# Side-chain changes in a nanobody against an Hpt domain-containing protein

The target was an Hpt domain-containing protein from Alphaproteobacteria.

Target sequence: MTSESTWDESIVLDVAHLDGYTGGDTELAREVLKIFIDNAPSYLADLGDADCQSWRSSAHKLKGAARGIGAWRLARAAERAEFLGEPAANDDRRVAILKEMSARLEQLKERIQSF

Starting nanobody, numbered sequentially along the chain: QVQLQESGGGLVAAGGSLRLSCAASGNISTPLPMGWYRQAPGKERELVASILILGYAYYADSVKGRFTISRDNAKNTVYLAMASLKPEDTAVYYCAANTDLAAVLNFGREEGYAYWGQGTQVTVSS

Structure prediction before any mutation:
Amino acid sequence: MTSESTWDESIVLDVAHLDGYTGGDTELAREVLKIFIDNAPSYLADLGDADCQSWRSSAHKLKGAARGIGAWRLARAAERAEFLGEPAANDDRRVAILKEMSARLEQLKERIQSF
Amino acid sequence: QVQLQESGGGLVAAGGSLRLSCAASGNISTPLPMGWYRQAPGKERELVASILILGYAYYADSVKGRFTISRDNAKNTVYLAMASLKPEDTAVYYCAANTDLAAVLNFGREEGYAYWGQGTQVTVSS
Repeated sequence: MTSESTWDESIVLDVAHLDGYTGGDTELAREVLKIFIDNAPSYLADLGDADCQSWRSSAHKLKGAARGIGAWRLARAAERAEFLGEPAANDDRRVAILKEMSARLEQLKERIQSF
Repeated sequence: QVQLQESGGGLVAAGGSLRLSCAASGNISTPLPMGWYRQAPGKERELVASILILGYAYYADSVKGRFTISRDNAKNTVYLAMASLKPEDTAVYYCAANTDLAAVLNFGREEGYAYWGQGTQVTVSS
């Protein structure tokens, strides 16, 4: 992990980014956030079950979705998971990053409740 | 995998109404963004309407005010109510659904649809 994106990792949800992405349409923004929250837990579970060959692509999917809505904090954790490449199933780094992503996903869920 | 089955097509006089249904089945754990496309003879397939999981809908300009898309999440079914039908609406109508998290961030629009139905013919006579 030597070159990370320039995203501000402290931002749980960039509302300005999301607003720009949805053209200022609040109902559409609620749809996008709902779709994300409904699907992200299963993508995280799939990542946890991934073999070494599918790990990178599984992490990439969650990173892309988080980036799309402006969830920079979660996106950075997903990027770090992606940078592990093809870690063996017993690699302690898998356990550590999955725990971090779960925590950041919970922070995002809480933030979305106040949206 | 998700399977889509359209129904409700047929022959109708101009000015008439018709209601298409699309039932989704298979490995579905959450409602999916879905839409209707149509293809007239000699033309490219075009978006007619799409609907997101909370009911947000998009319509092609050519059908606004005449067509209404709706969904019943308990039945995993999407409907297209077509009113004031014109001969120009004659086409095969296809149901489509989105399943990838990254693809659904295209707002359930044309891109990212992974599943397609077989189509149902709608013919509007003058």

All structures and outcomes described here were computed predictions, and none was measured experimentally.

## 1. D100M

The predicted effect of D100M on binding was a loss relative to the starting nanobody, which remained the reference (the best design so far). In CDR3, D100 had hydrogen-bonded to target Y43, a role for which methionine is poorly suited. That may explain the loss, although the mutant could not be placed reliably on the target.

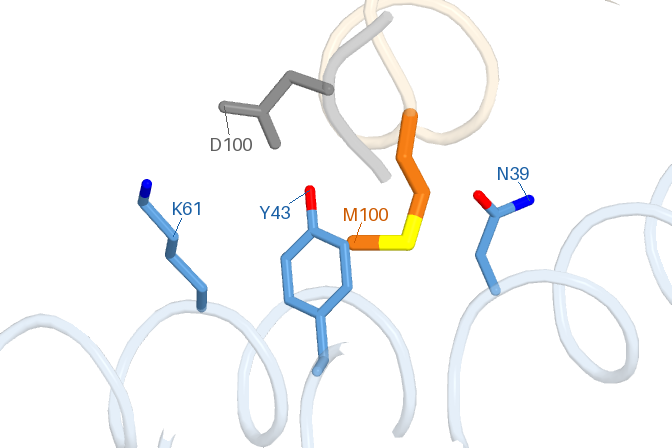
D100M laid onto the earlier pose, with the old side chain gray, the new one orange, and target N39, Y43 and K61 blue. The close-ups each come from a single predicted structure, whose polar contacts are dashed; the description keeps to bonds found in a majority of the models.

## 2. L54V

The modelled interaction of the L54V mutant lost much strength against the reference. L54, in CDR2, had rested against target R30, E31 and K34, its backbone hydrogen-bonded to the glutamate. No dependable binding mode emerged for valine, whose shorter, beta-branched side chain perhaps could not reach across that surface.

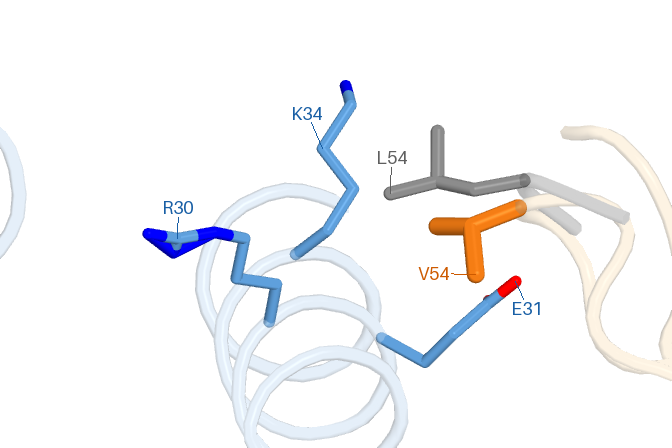
L54V laid onto the earlier pose, beside target R30, E31 and K34.

## 3. L54S

The expected affinity of the L54S mutant sank far below that of the reference, and its placement was also uncertain. Small, polar serine offers little to the aliphatic stems of target R30, E31 and K34. Together with valine, it suggested that this position needed reach and nonpolar bulk.

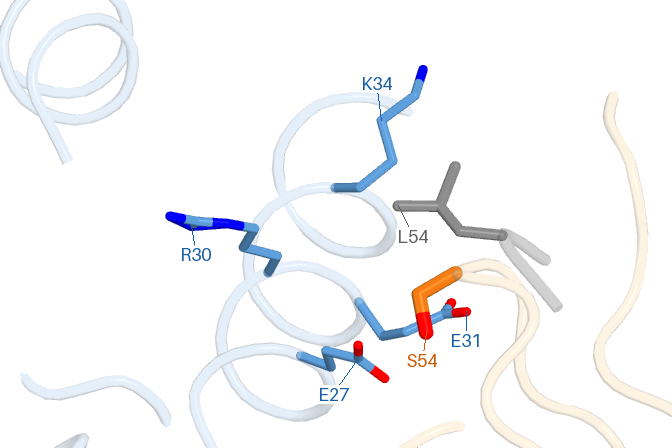
L54S laid onto the earlier pose, beside target E27, R30, E31 and K34.

## 4. N106Y

All told, the N106Y mutant was predicted to bind more strongly, and it became the reference. Neither asparagine nor tyrosine at this CDR3 position touched the target consistently, so direct contacts did not explain the gain.

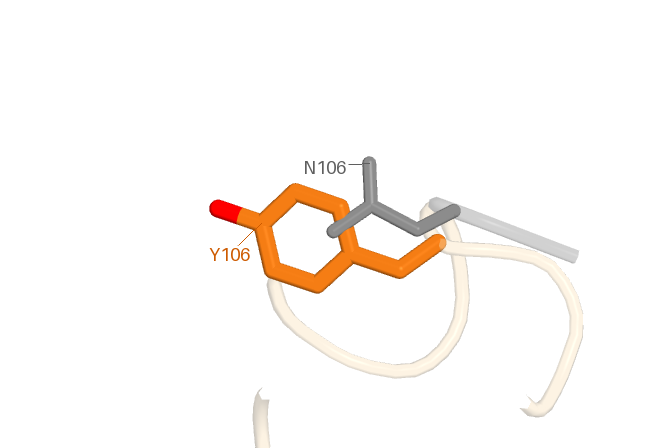
N106Y, with no target residue near enough to be drawn.

## 5. I53D

The binding prediction for I53D was a large loss. In CDR2, I53 had lain against target K34 and I35 and made a backbone hydrogen bond to target E31. The mutant had no trustworthy placement, plausibly because burying a carboxylate against a hydrophobic isoleucine is costly.

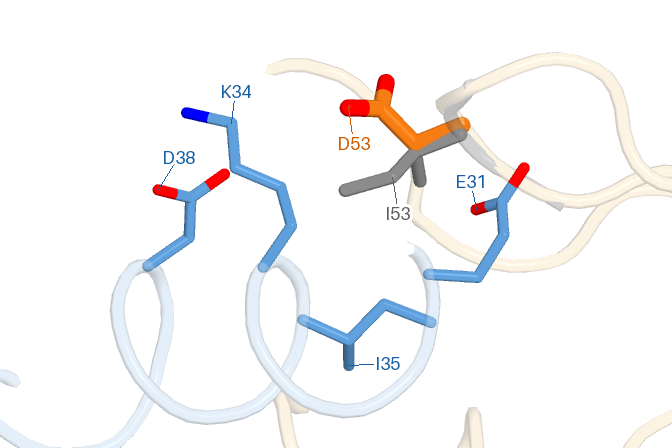
I53D laid onto the earlier pose, beside target E31, K34, I35 and D38.

## 6. T99S, L101M and L105R

With T99S, L101M and L105R together in CDR3, the computed interaction became far weaker than that of the reference. T99 had only grazed the target, whereas L101 had nestled among target F36, N39, Y43, L62 and A65, and L105 had met target Y21 and A65. The mutant could not be positioned with confidence. Arginine's charge seemed ill suited to this largely nonpolar surface, but no single change could be blamed.

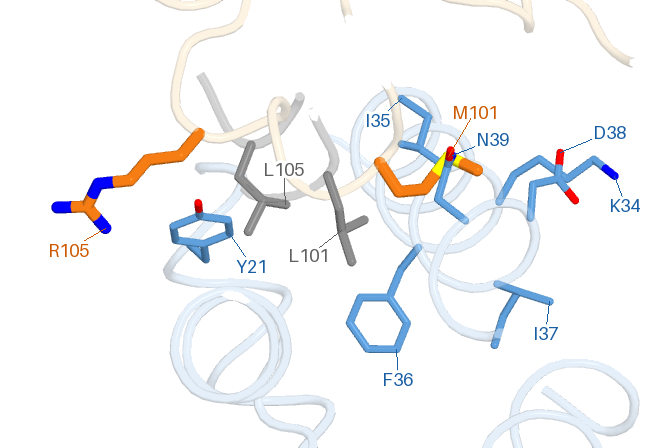
L101M and L105R laid onto the earlier pose, with target Y21, K34, I35, F36, I37, D38 and N39.

## 7. P33A

The predicted affinity of the P33A mutant rose far above that of the reference, which it replaced. P33, in CDR1, had brushed target I35, and alanine made no persistent contact. Elsewhere, binder L32, L52 and L54 closed around target I35. Binder I53 gave up target K34 and its backbone bond to target E31, while binder L54 left target R30. Removing proline's constraint may have let the loops settle around the target's isoleucine.

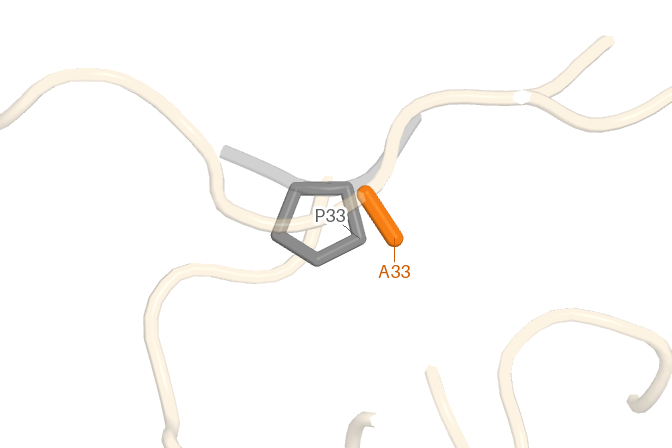
P33A, with the old binder laid onto the new pose and no target residue near enough to be drawn.

## 8. Y106R

Overall, the Y106R mutant was expected to bind more weakly than the reference. Y106 by now leaned against target Y21, which arginine scarcely reached. A flexible, charged side chain was apparently a poor substitute for contact between aromatic residues.

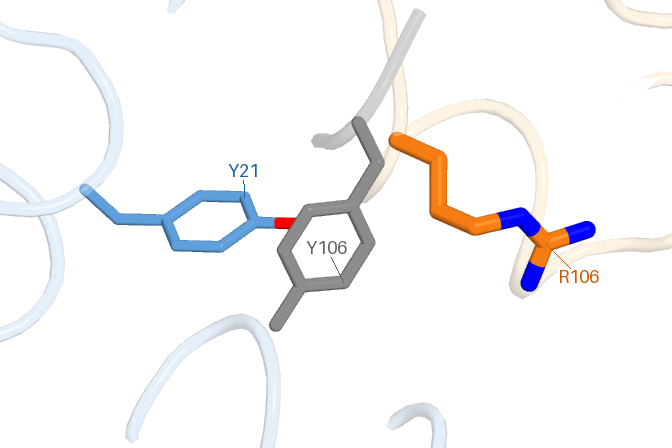
Y106R beside target Y21.

## 9. L54Y, T99F and A114D

The computed result of combining L54Y, T99F and A114D was a gain in binding, and all three entered the reference. Y54 preserved leucine's contacts with target E31, K34 and I35 and added a hydrogen bond to target D38. In CDR3, F99 only skimmed target Y43, as threonine had, and position 114 made no regular contact before or after. The new bond offered a plausible explanation, but L54Y was not tested alone.

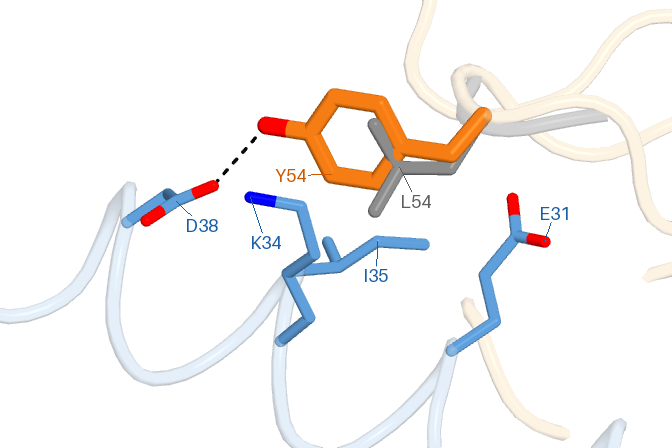
L54Y with target E31, K34, I35 and D38.

## 10. L32W, L101F and L105V

The modelled interaction of the mutant carrying L32W, L101F and L105V weakened greatly against the reference. W32 kept target I35 and added target N39. F101, however, lost target I35, A40 and Y43, including the backbone bond to that tyrosine. V105 exchanged target L18, V32 and I69 for target G68 and a backbone bond to target Y21. The CDR3 leucines probably fitted better than a rigid ring and a shorter branch, though the effects were not separated.

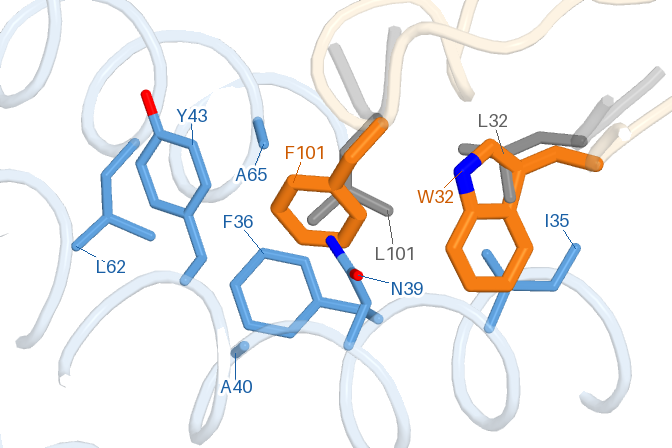
L101F and L32W with target I35, F36, N39, A40, Y43, L62 and A65.

## 11. F107Y

The expected affinity of the F107Y mutant fell below that of the reference. Either ring at this CDR3 position contacted target L28, but the neighbors rearranged. Binder Y106 lost target Y21, and binder L105 traded target L18 for target G68 and a backbone bond to target Y21. The added hydroxyl may have disturbed the loop's seating.

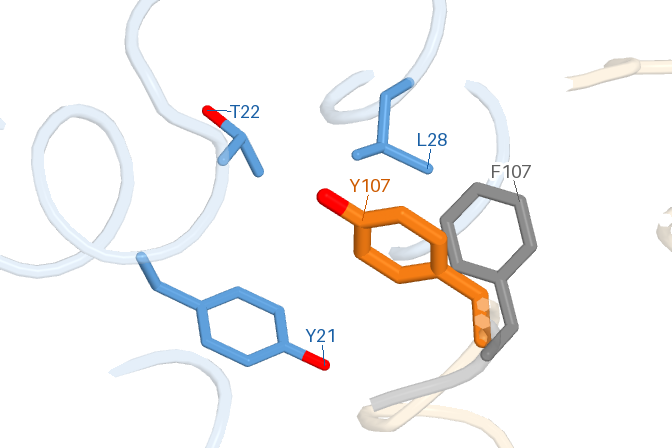
F107Y with target Y21, T22 and L28.

## 12. L101G

All told, the L101G mutant was predicted to bind far more weakly than the reference. L101 had filled a pocket lined by target I35, F36, N39, A40, Y43 and A65, whereas glycine made only glancing contact with target V32 and I35. The nanobody shifted, and its L32, Y56 and L105 lost target I35, E27 and L18, respectively. The leucine thus appeared to anchor the wider interface.

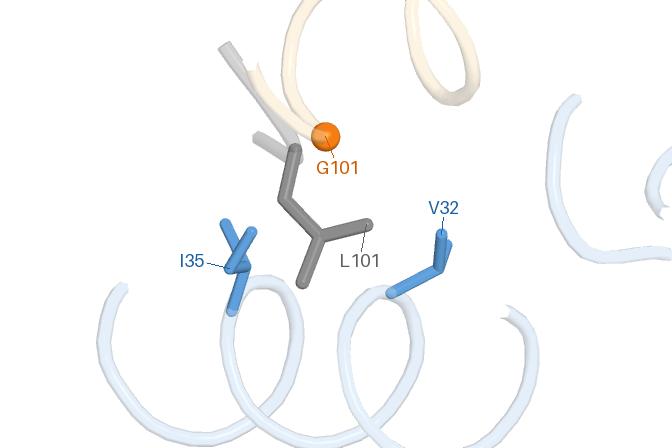
L101G, with the old binder laid onto the new pose, beside target V32 and I35.

## 13. L101E

The binding prediction for L101E was a large loss against the reference. Glutamate still occupied the pocket and hydrogen-bonded to target Y43 and the backbone of target F36. Those bonds presumably failed to repay the cost of stripping water from a charge. Nearby, binder L105 lost target L18 and I69 while making other contacts, and binder Y106 lost target Y21.

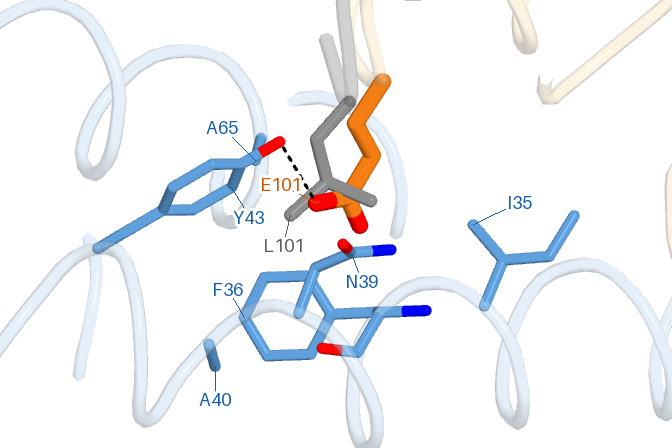
L101E with target I35, F36, N39, A40, Y43 and A65.

## 14. L32M, I53G and G55L

With L32M, I53G and G55L, the computed interaction lost much of the reference's strength. M32 kept target I35 and added target N39, but G53 retained little of isoleucine's contact with target I35, and L55 lacked glycine's backbone bond to target E31. Binder Y54 lost packing against target E31 and I35 and its bond to target D38. A new salt bridge from binder D100 to target K61 did not compensate. Disruption of CDR2 seemed likely, with each change's share unknown.

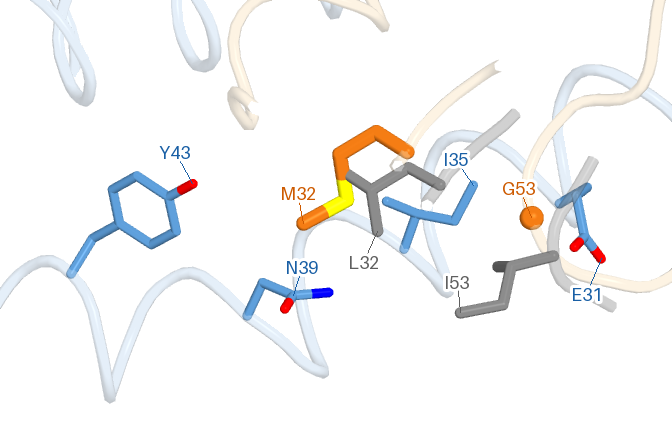
L32M and I53G with target E31, I35, N39 and Y43.

## 15. L105I

The predicted affinity of the L105I mutant stayed about level with that of the reference, which kept its leucine. Isoleucine held target Y21 and V32 but not target L18 and I69. This suggested that a hydrophobic residue of equal size could serve without reproducing every contact.

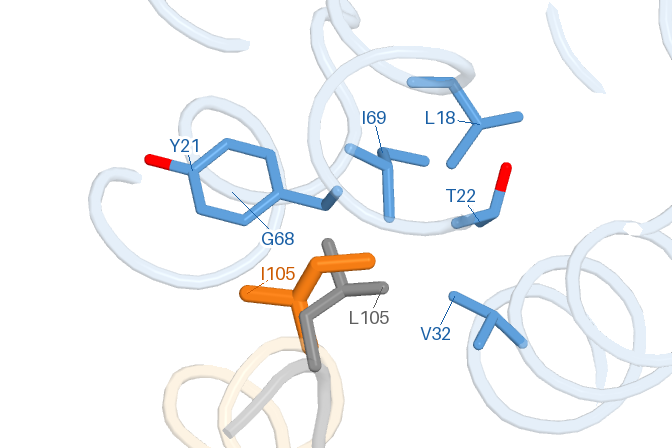
L105I with target L18, Y21, T22, V32, G68 and I69.

## 16. Y54L, L101I and Y106A

Taken together, Y54L, L101I and Y106A were predicted to make binding far weaker than in the reference. L54 lost target I35 and the bond to target D38, and I101 lost target I35 and A40. A106 made a backbone bond to target Y21 in place of side-chain packing. Thinner contact at several sites may have added up, but the individual costs remained unresolved.

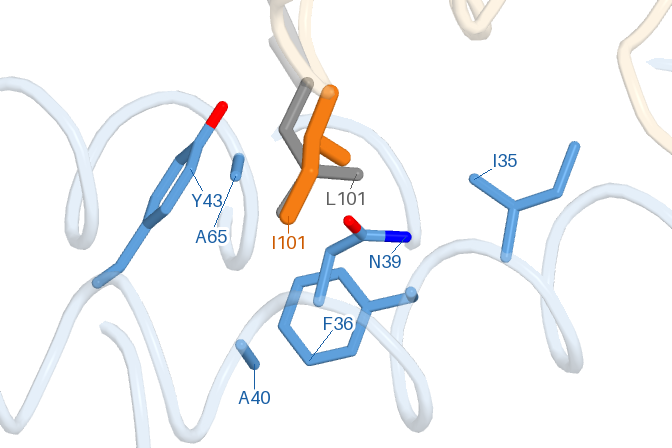
L101I with target I35, F36, N39, A40, Y43 and A65.

## What the predictions favored

The best design carried P33A, L54Y, T99F, N106Y and A114D. Its interface was modelled with confidence, and it was predicted to bind far better than the starting nanobody.

Final sequence: QVQLQESGGGLVAAGGSLRLSCAASGNISTPLAMGWYRQAPGKERELVASILIYGYAYYADSVKGRFTISRDNAKNTVYLAMASLKPEDTAVYYCAANFDLAAVLYFGREEGYDYWGQGTQVTVSS

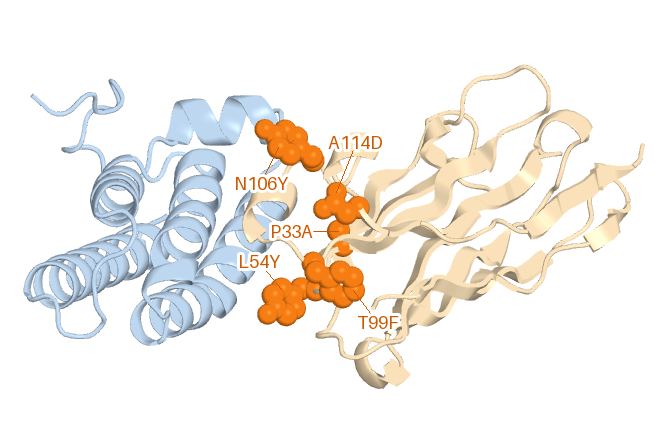
The whole final complex, with the target pale blue, the binder pale orange, and side chains that differ from the start as orange spheres.

In CDR3, the predictions favored leucine at 101 for the pocket around target F36, Y43 and A65, and leucine or isoleucine at 105 against target Y21 and V32. They preferred tyrosine at binder 106, beside target Y21, and phenylalanine at binder 107, against target L28.

In CDR2, they favored hydrophobic I53 against target I35 and a large residue at 54, where tyrosine also reached target D38. The backbone of binder residues 54 to 56 hydrogen-bonded to target E31, and binder Y56 also bonded to target D25. In CDR1, alanine was preferred to proline at 33, apparently because it let nearby hydrophobic side chains gather on target I35.

The predictions disfavored negative charge at binder 53 or 101, small residues at 54 or 101, methionine at 100, arginine at 106 and an added hydroxyl at 107. Extra polar bonds did not rescue mutants that had given up well-fitted nonpolar contact.